The target was a bacterial DUF1488 family protein.

Target sequence: MNQGIIFSDLCQWQAESNRLKFMAQQQGVNIPCYVGLQRMQQLSGKVFLEEQEILSLFEQWRFDFEDEAEALIEQECFNDSGEIELPESV

Starting antibody Fv, with heavy (HC) and light (LC) chains each numbered sequentially: VH: QVQLVQSGAEVKKPGSSVKVSCKASGGIFSLFVLHWVRQAPGQGLEWMGEIEVPYDATDYNQRFKGRVTITADESTSTAYMELSSLRSEDTAVYYCARKELQQDSIPFDIWGQGTLVTVSS VL: DIVMTQTPLSLSVTPGQPASISCRSSQSLLNSRGANKLHWYLQKPGQSPQLLIYEASNRFSGVPDRFSGSGSGTDFTLKISRVEAEDVGVYYCMQKFRSRATFGQGTKLEIK

Modelled complex:
């Protein structure tokens, strides 16, 4: 049972690293979460995605990404920087 | 029960700034998202921006292009909206509205009473 | 930005008669969980807006059952089965599919 994990409504596309950042907070501690461009390409079936398309795709699937991030946080699957990275492929 | 009480009406000159306050009572302010919405006389509702209190994170309507600053003070359970470089077309009623951050379905559910800002020379 | 278009902009209704207001968005508001991020507000004369319907079809607490919402994707409708005098005001649809909310132009409801 997830206790105290909440997600920000805001997200940020990071073009330099080809990933979208969204934020979780657990017990007052911020946890950056990421979903990569490859994951977005698989979901859309498109090779080219403009930033606005990526943002809309994230909002369409937001709760699925948040559920996945929450599970990774509960399993303590943090990277070396203490952040959560969603798998690049399904 | 959550209530939002805003500061009183203001009369301002063009080129100046206004800072409207929105004090919350009830609920857990540190879990609120505060939104600001304005309404010019005889016009519709226009979203200006938001602040997520737990993240101290803001987002703004690009139409205002750097003239709006939204802040929150957890110690007083008060959010603020400051609009700079005022013009006569900024004459409007300014509303604050609350959404609970953890609520995924229900949007702005509690609104302040509104603050009339009149910009005239 | 997601553009919200309401029709009609003004509506005059005899008490007891139905009313219907349409709202169209420039892009789909339906997410992967089947939720439409389209909401309806009423602003009565001299008052702050109040939430009526959230996620297209759910009545907010305290809202009479004569109000109903329907639609999905880009086309949405608010219906009032029997208009009462207290229903006078301006009705707005609002999307919150992303963080940046936008409102329709408003529909003014008056009693004949």
């Amino acid at each position: 049972m997830n206790q105290g994990i909440i997600f920000s409504d805001l997200c940020q596309w990071q073009a330099e690293s080809n990933r979208l950042k969204f934020m979780a907070q657990q017990q007052g501690v911020n946890i950056p979460c990421y979903v990569g461009l490859q994951r977005m390409q698989q979901l859309s079936g498109k090779v080219f995605l403009e930033e606005q398309e990526i943002l809309s795709l994230f909002e369409q699937w937001r709760f699925d990404f948040e559920d996945e991030a929450e599970a990774l946080i509960e399993q303590e699957c943090f990277n070396d920087s203490g952040e959560i990275e969603l798998p690049e492929s399904v | 029960q959550v209530q939002l009480v805003q500061s009183g009406a203001e009369v301002k000159k063009p080129g100046s700034s206004v800072k409207v306050s929105c004090k919350a009572s009830g609920g857990i302010f540190s879990l609120f998202v505060l939104h600001w919405v304005r309404q010019a006389p005889g016009q519709g509702l226009e979203w200006m921006g938001e602040i997520e209190v737990p993240y101290d994170a803001t987002d703004y309507n690009q139409r205002f292009k750097g003239r709006v600053t939204i802040t929150a003070d957890e110690s007083t359970s008060t959010a603020y909206m400051e609009l700079s470089s005022l013009r006569s077309e900024d004459t409007a009623v300014y509303y604050c509205a609350r959404k609970e951050l953890q609520q995924d379905s229900i949007p702005f559910d509690i609104w302040g009473q509104g603050t009339l800002v009149t910009v005239s020379s | 930005d997601i553009v919200m278009t309401q029709t009609p902009l003004s509506l005059s209704v005899t008490p007891g008669q139905p009313a219907s207001i349409s709202c169209r968005s420039s892009q789909s508001l339906l997410n992967s969980r089947g939720a439409n991020k389209l909401h309806w507000y009423l602003q009565k004369p001299g008052q702050s807006p109040q939430l009526l319907i959230y996620e297209a079809s759910n009545r907010f607490s305290g809202v009479p059952d004569r109000f109903s919402g329907s639609g999905s994707g880009t086309d949405f409708t608010l219906k009032i089965s029997r208009v009462e005098a207290e229903d006078v005001g301006v009705y707005y649809c609002m999307q919150k599919f992303r963080s940046r909310a936008t409102f329709g132009q408003g529909t003014k409801l008056e009693i004949k």

All structures and binding outcomes described here were predicted by a model, and none was measured in an experiment.

Round 1 made the mutation LC Phe97→Ser in CDR-L3, where the ring lay against the target's helical residues Ser56, Glu59 and Gln60. The change was predicted to be damaging, so the starting design remained the reference, meaning the best design so far. The variant could not be placed on the target with confidence. Serine was probably too small to cover the same stretch of helix.

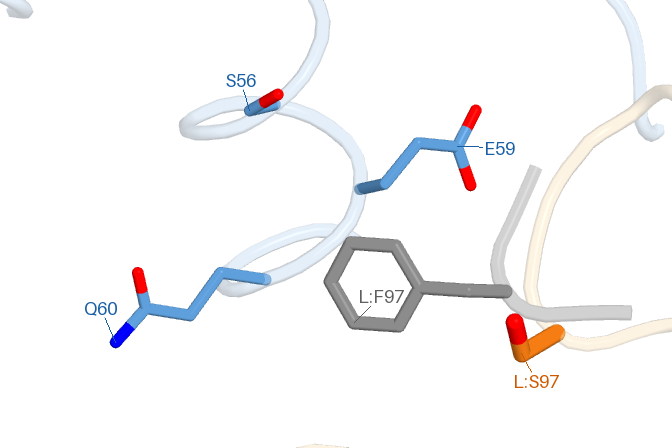
LC Phe97→Ser, with the old side chain in gray, the new one in orange, and target Ser56, Glu59 and Gln60 in blue. Here and below, any dashes link polar atoms that lie close in one sampled model; the text follows the consensus of the predictions, so the two can differ.

Round 2 tested HC Pro54→Leu in CDR-H2, where the proline's backbone hydrogen-bonded to target Gln25. This was expected to help greatly, and the variant became the reference. Leucine rested against target Ile6 and Gln25. HC Leu101 also reached target Ile6 and LC Arg98 bonded to the backbone of target Gln52, while HC Tyr55 lost its bond to the backbone of target Ser8. Better burial of the hydrophobic Ile6 was a likely cause, perhaps aided by freeing the loop from proline's constraint.

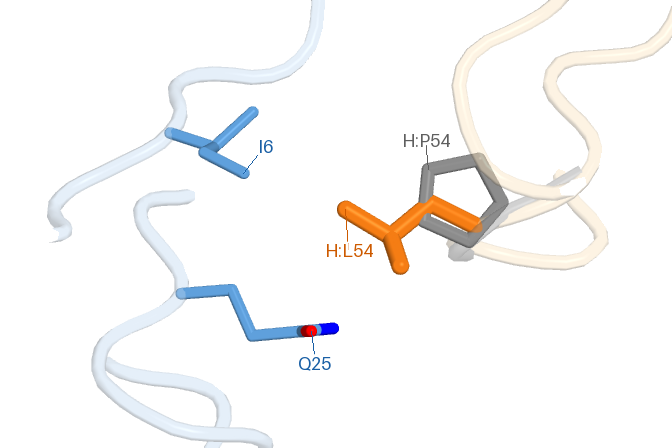
HC Pro54→Leu beside target Ile6 and Gln25.

In round 3, HC Glu52→Lys reversed a charge in CDR-H2. The glutamate touched target Ser8 and Leu10 and hydrogen-bonded to Ser8 and the backbone of Asp9, despite lying near that aspartate's negative charge. The mutation was predicted to be severely damaging and was dropped. No reliable binding arrangement emerged. Although lysine might seem a better neighbor for an aspartate, it cannot accept hydrogen bonds as glutamate does, and those bonds probably mattered more than the repulsion.

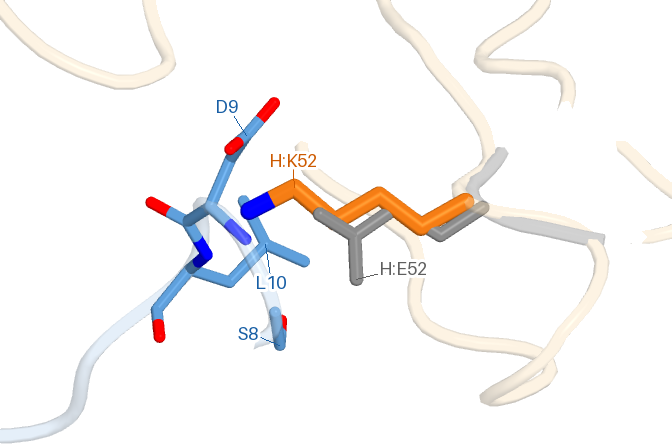
HC Glu52→Lys, overlaid on the reference's pose, with target Ser8, Asp9 and Leu10.

Round 4 introduced LC Ser99→Lys at a CDR-L3 position that only grazed target Asp9 and Leu10. It was expected to hurt badly, and the reference stood. Lysine leaned on target Leu10 but formed no salt bridge with Asp9. A long, charged side chain may have been costly to fit there without a partner, though the contacts did not explain so large a loss.

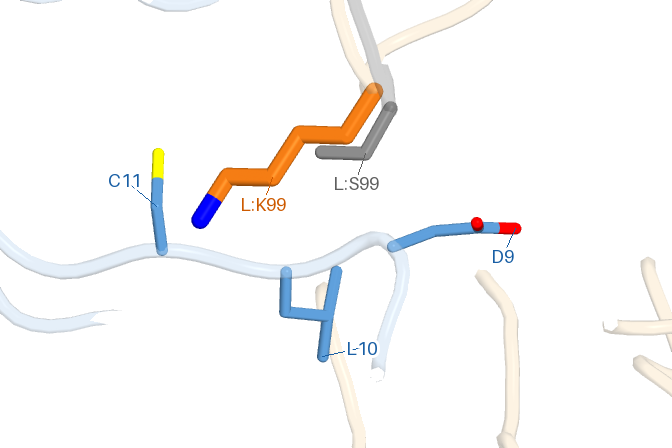
LC Ser99→Lys near target Asp9, Leu10 and Cys11.

HC Gln102→Leu, in round 5, replaced a CDR-H3 residue that sat against target Ile6. Predicted to be highly damaging, it was not kept. Leucine touched the same isoleucine, so the contacts offered no explanation. Matching a hydrophobic target residue with another hydrophobic side chain was evidently not enough here.

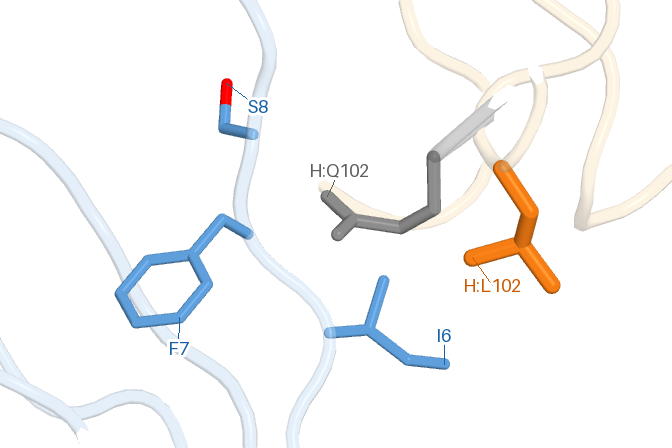
HC Gln102→Leu with target Ile6, Phe7 and Ser8.

Round 6 changed the adjacent residue with HC Leu101→Tyr. This leucine had also been in contact with target Ile6 since round 2. The mutation was expected to hurt a great deal, and leucine stayed. The model found no convincing placement for the variant, possibly because the longer, rigid ring did not fit where the leucine had.

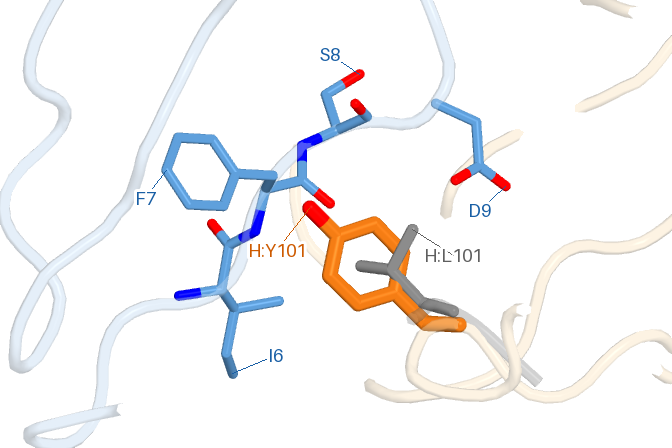
HC Leu101→Tyr, superimposed on the reference's pose, with target Ile6, Phe7, Ser8 and Asp9.

Round 7 made LC Arg33→Lys in CDR-L1. The arginine lay against target Phe63 and formed salt bridges with Asp64 and Asp67 on the same helix. The swap was predicted to be damaging, leaving the reference unchanged. Lysine held on to target Phe63 and Asp64 but missed Asp67, and LC Arg98 lost its bond to the backbone of target Gln52. Arginine's broad guanidinium group seemed better able to span both aspartates than lysine's compact amine.

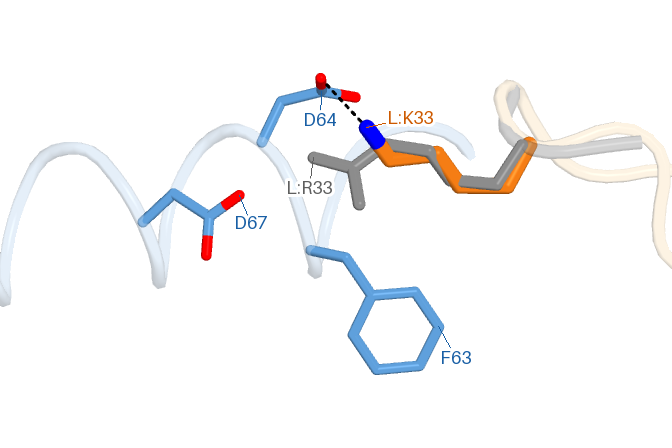
LC Arg33→Lys facing target Phe63, Asp64 and Asp67.

In round 8 the mutation was LC Ser32→Asp. The serine hydrogen-bonded to the backbone of target Gln60 through both its main chain and its hydroxyl, touched Trp61 and bonded to Asp64. Aspartate was predicted to be very damaging and was rejected. It touched target Trp61 and Phe63 and bonded to the backbones of Phe63 and Asp64, but gave up the Gln60 bonds and sat near Asp64's negative charge. LC Asn31 gained contact with target Phe63, while HC Tyr55, HC Asp104 and LC Gln27 lost their links to target Phe7, Phe63 and Ser56, respectively. Repulsion and the loss of the serine's anchoring probably shifted the wider interface.

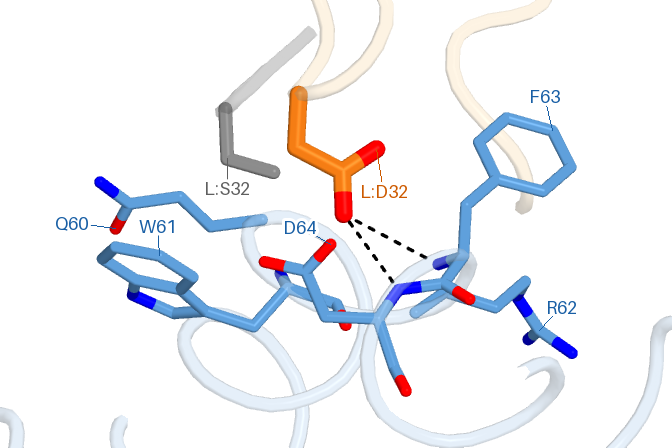
LC Ser32→Asp alongside the target stretch from Gln60 to Asp64.

Round 9 tested HC Asp104→Arg in CDR-H3, where the aspartate rested on target Phe63. The mutation was predicted to be advantageous and joined HC Leu54 in the reference. Arginine kept that contact and added salt bridges to target Glu66 and Asp67, while LC Arg33 gained a hydrogen bond to the backbone of target Phe63. This face of the helix is acidic, so a positive side chain plausibly suited it better than a negative one.

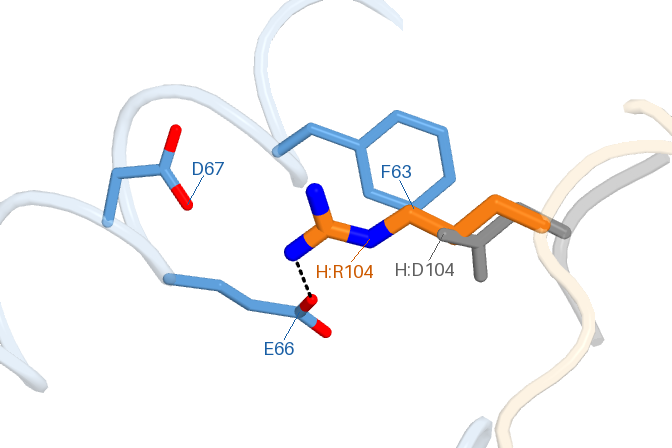
HC Asp104→Arg with target Phe63, Glu66 and Asp67.

Round 10 removed a hydroxyl from CDR-H2 with HC Tyr55→Phe. The tyrosine hydrogen-bonded to the backbones of target Ile6 and Gln25 and touched Phe7, Ser8, Met23, Gln25 and Asn30. Expected to help, the mutation was carried forward. Phenylalanine gave up those bonds and the Asn30 contact, but now also packed against target Ile6 and Ala24. The backbone of HC Leu54 bonded to target Gln25, and HC Arg104 traded its bridge with target Asp67 for one with Asp9, coming near the positive Arg62. The site apparently rewarded a snug nonpolar ring more than the hydroxyl's bonds, though the neighboring adjustments may have contributed.

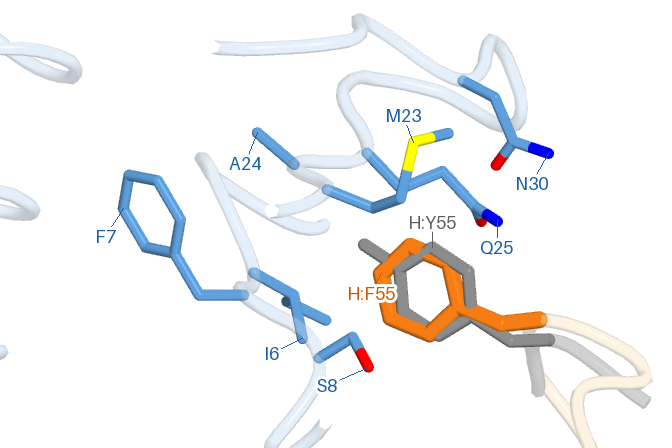
HC Tyr55→Phe among target Ile6, Phe7, Ser8, Met23, Ala24, Gln25 and Asn30.

LC Lys37→Thr followed in round 11, at a CDR-L1 position that only brushed target Phe63. It was expected to hurt, so lysine was retained. Threonine had no consistent contact with the target, and LC Asn31 no longer touched target Gln60. The lysine may have helped to hold its loop in position while contributing little directly.

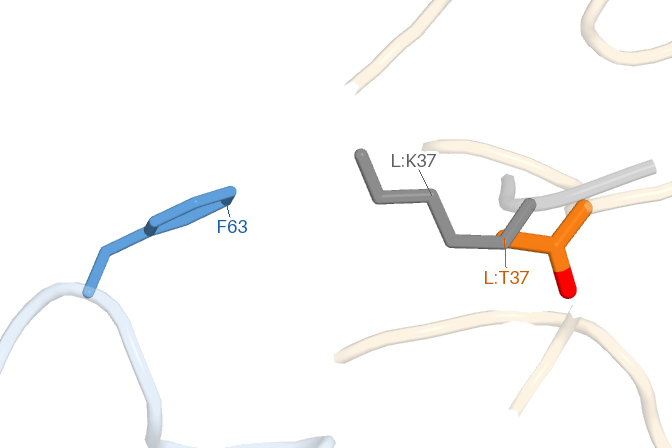
LC Lys37→Thr near target Phe63.

Round 12 brought LC Asn31→Leu to the same loop, where the asparagine lay against target Gln60. The mutation was predicted to be tolerated, with no clear gain, and the reference did not change. Leucine touched both target Gln60 and Phe63, but LC Arg33 lost its bond to the Phe63 backbone. HC Arg104 switched from target Asp9 back to Asp67 and moved away from Arg62. These gains and losses may have roughly cancelled.

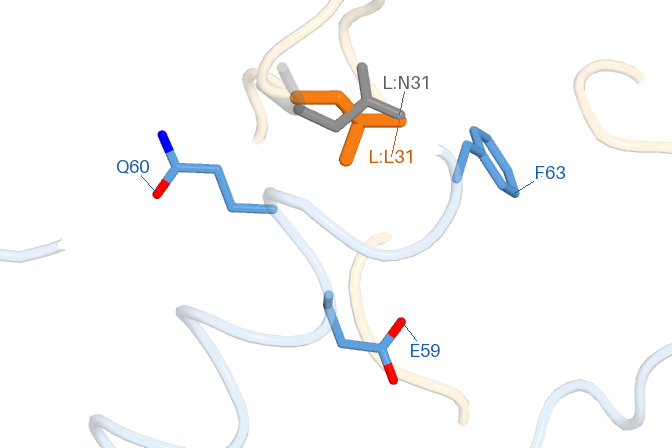
LC Asn31→Leu beside target Glu59, Gln60 and Phe63.

In round 13, HC Leu31→Thr altered a CDR-H1 residue in marginal contact with target Ile6. This was expected neither to help nor to hurt, and it was not adopted. Threonine made no lasting contact with the target, which suggested that the leucine had been adding little at the rim of the interface.

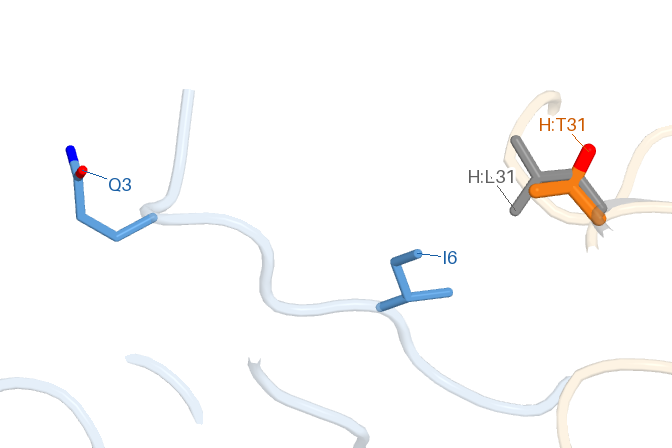
HC Leu31→Thr with target Gln3 and Ile6.

Round 14 tested HC Ala57→Trp in CDR-H2, where the alanine scarcely reached target Leu10. The prediction was that tryptophan would be tolerated without benefit, so the reference kept alanine. The large ring spread over target Ser8, Leu10, Cys11 and Met23. There appeared to be room for it, but the contacts did not reveal why the extra coverage brought no advantage.

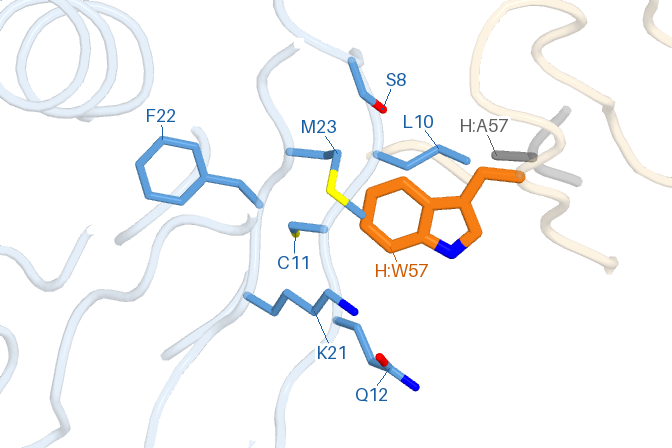
HC Ala57→Trp with nearby target residues, including Ser8, Leu10, Cys11 and Met23.

Round 15 made LC Arg98→Phe in CDR-L3. The arginine hydrogen-bonded to target Ser56 and to both the side chain and backbone of Gln52, and lay against Leu55 and Glu59. Phenylalanine was predicted to be tolerated, about level with the reference, which stayed in place. The ring covered target Leu55, Ser56 and Glu59 without the hydrogen bonds, and HC Arg104 no longer sat near target Arg62. Nonpolar packing may have made up for the lost polar interactions.

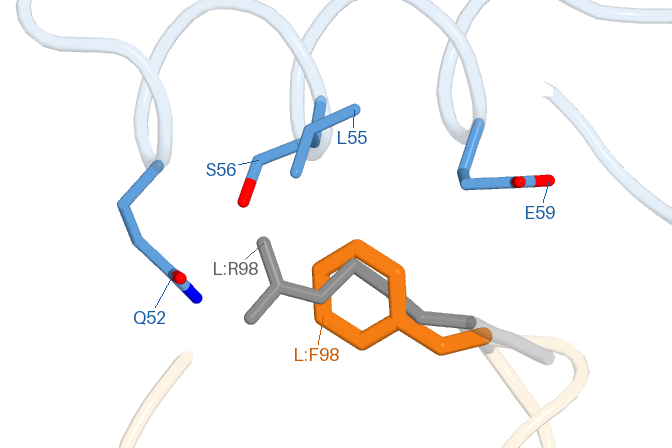
LC Arg98→Phe against target Gln52, Leu55, Ser56 and Glu59.

The best design in the series was the reference from round 10, carrying HC Pro54→Leu + HC Asp104→Arg + HC Tyr55→Phe. Together these mutations were predicted to be highly advantageous relative to the start, and the interface was modelled with confidence.

Final sequence: VH: QVQLVQSGAEVKKPGSSVKVSCKASGGIFSLFVLHWVRQAPGQGLEWMGEIEVLFDATDYNQRFKGRVTITADESTSTAYMELSSLRSEDTAVYYCARKELQQRSIPFDIWGQGTLVTVSS VL: DIVMTQTPLSLSVTPGQPASISCRSSQSLLNSRGANKLHWYLQKPGQSPQLLIYEASNRFSGVPDRFSGSGSGTDFTLKISRVEAEDVGVYYCMQKFRSRATFGQGTKLEIK

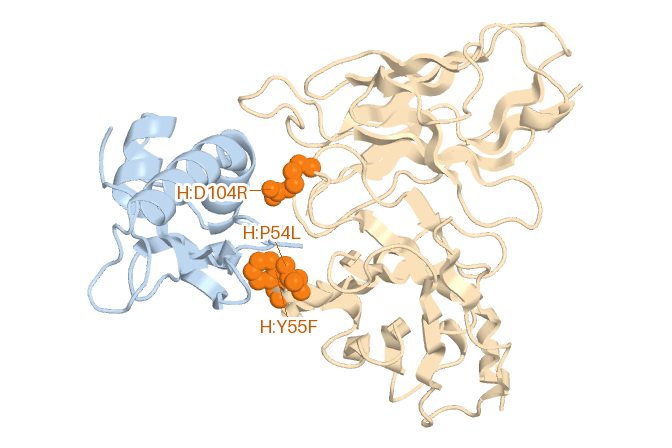
The whole final complex, with the target in pale blue, the antibody in pale orange and the side chains that differ from the start as orange spheres.

Overall, the predictions favored a binder that held two parts of this target. On the target's Ile6 to Leu10 loop and Met23 to Gln25 strand, they preferred well-fitted nonpolar side chains: leucine at HC 54 and HC 101, and phenylalanine at HC 55. Polar residues belonged there too, with a hydrogen-bonding glutamate at HC 52 and glutamine at HC 102. HC Lys99 formed a salt bridge with target Asp9, although it was never varied.

On the target's acidic helical surface, the predictions favored arginine at HC 104 and LC 33, a small hydrogen-bonding serine at LC 32, an aromatic ring at LC 97 and lysine at LC 37. HC 31, HC 57, LC 31 and LC 98 each accepted the one alternative tried, without gain. The predictions weighed most heavily against aspartate at LC 32 beside target Asp64, lysine at HC 52 or LC 99 despite the nearby target Asp9, and tyrosine at HC 101 or leucine at HC 102 next to target Ile6.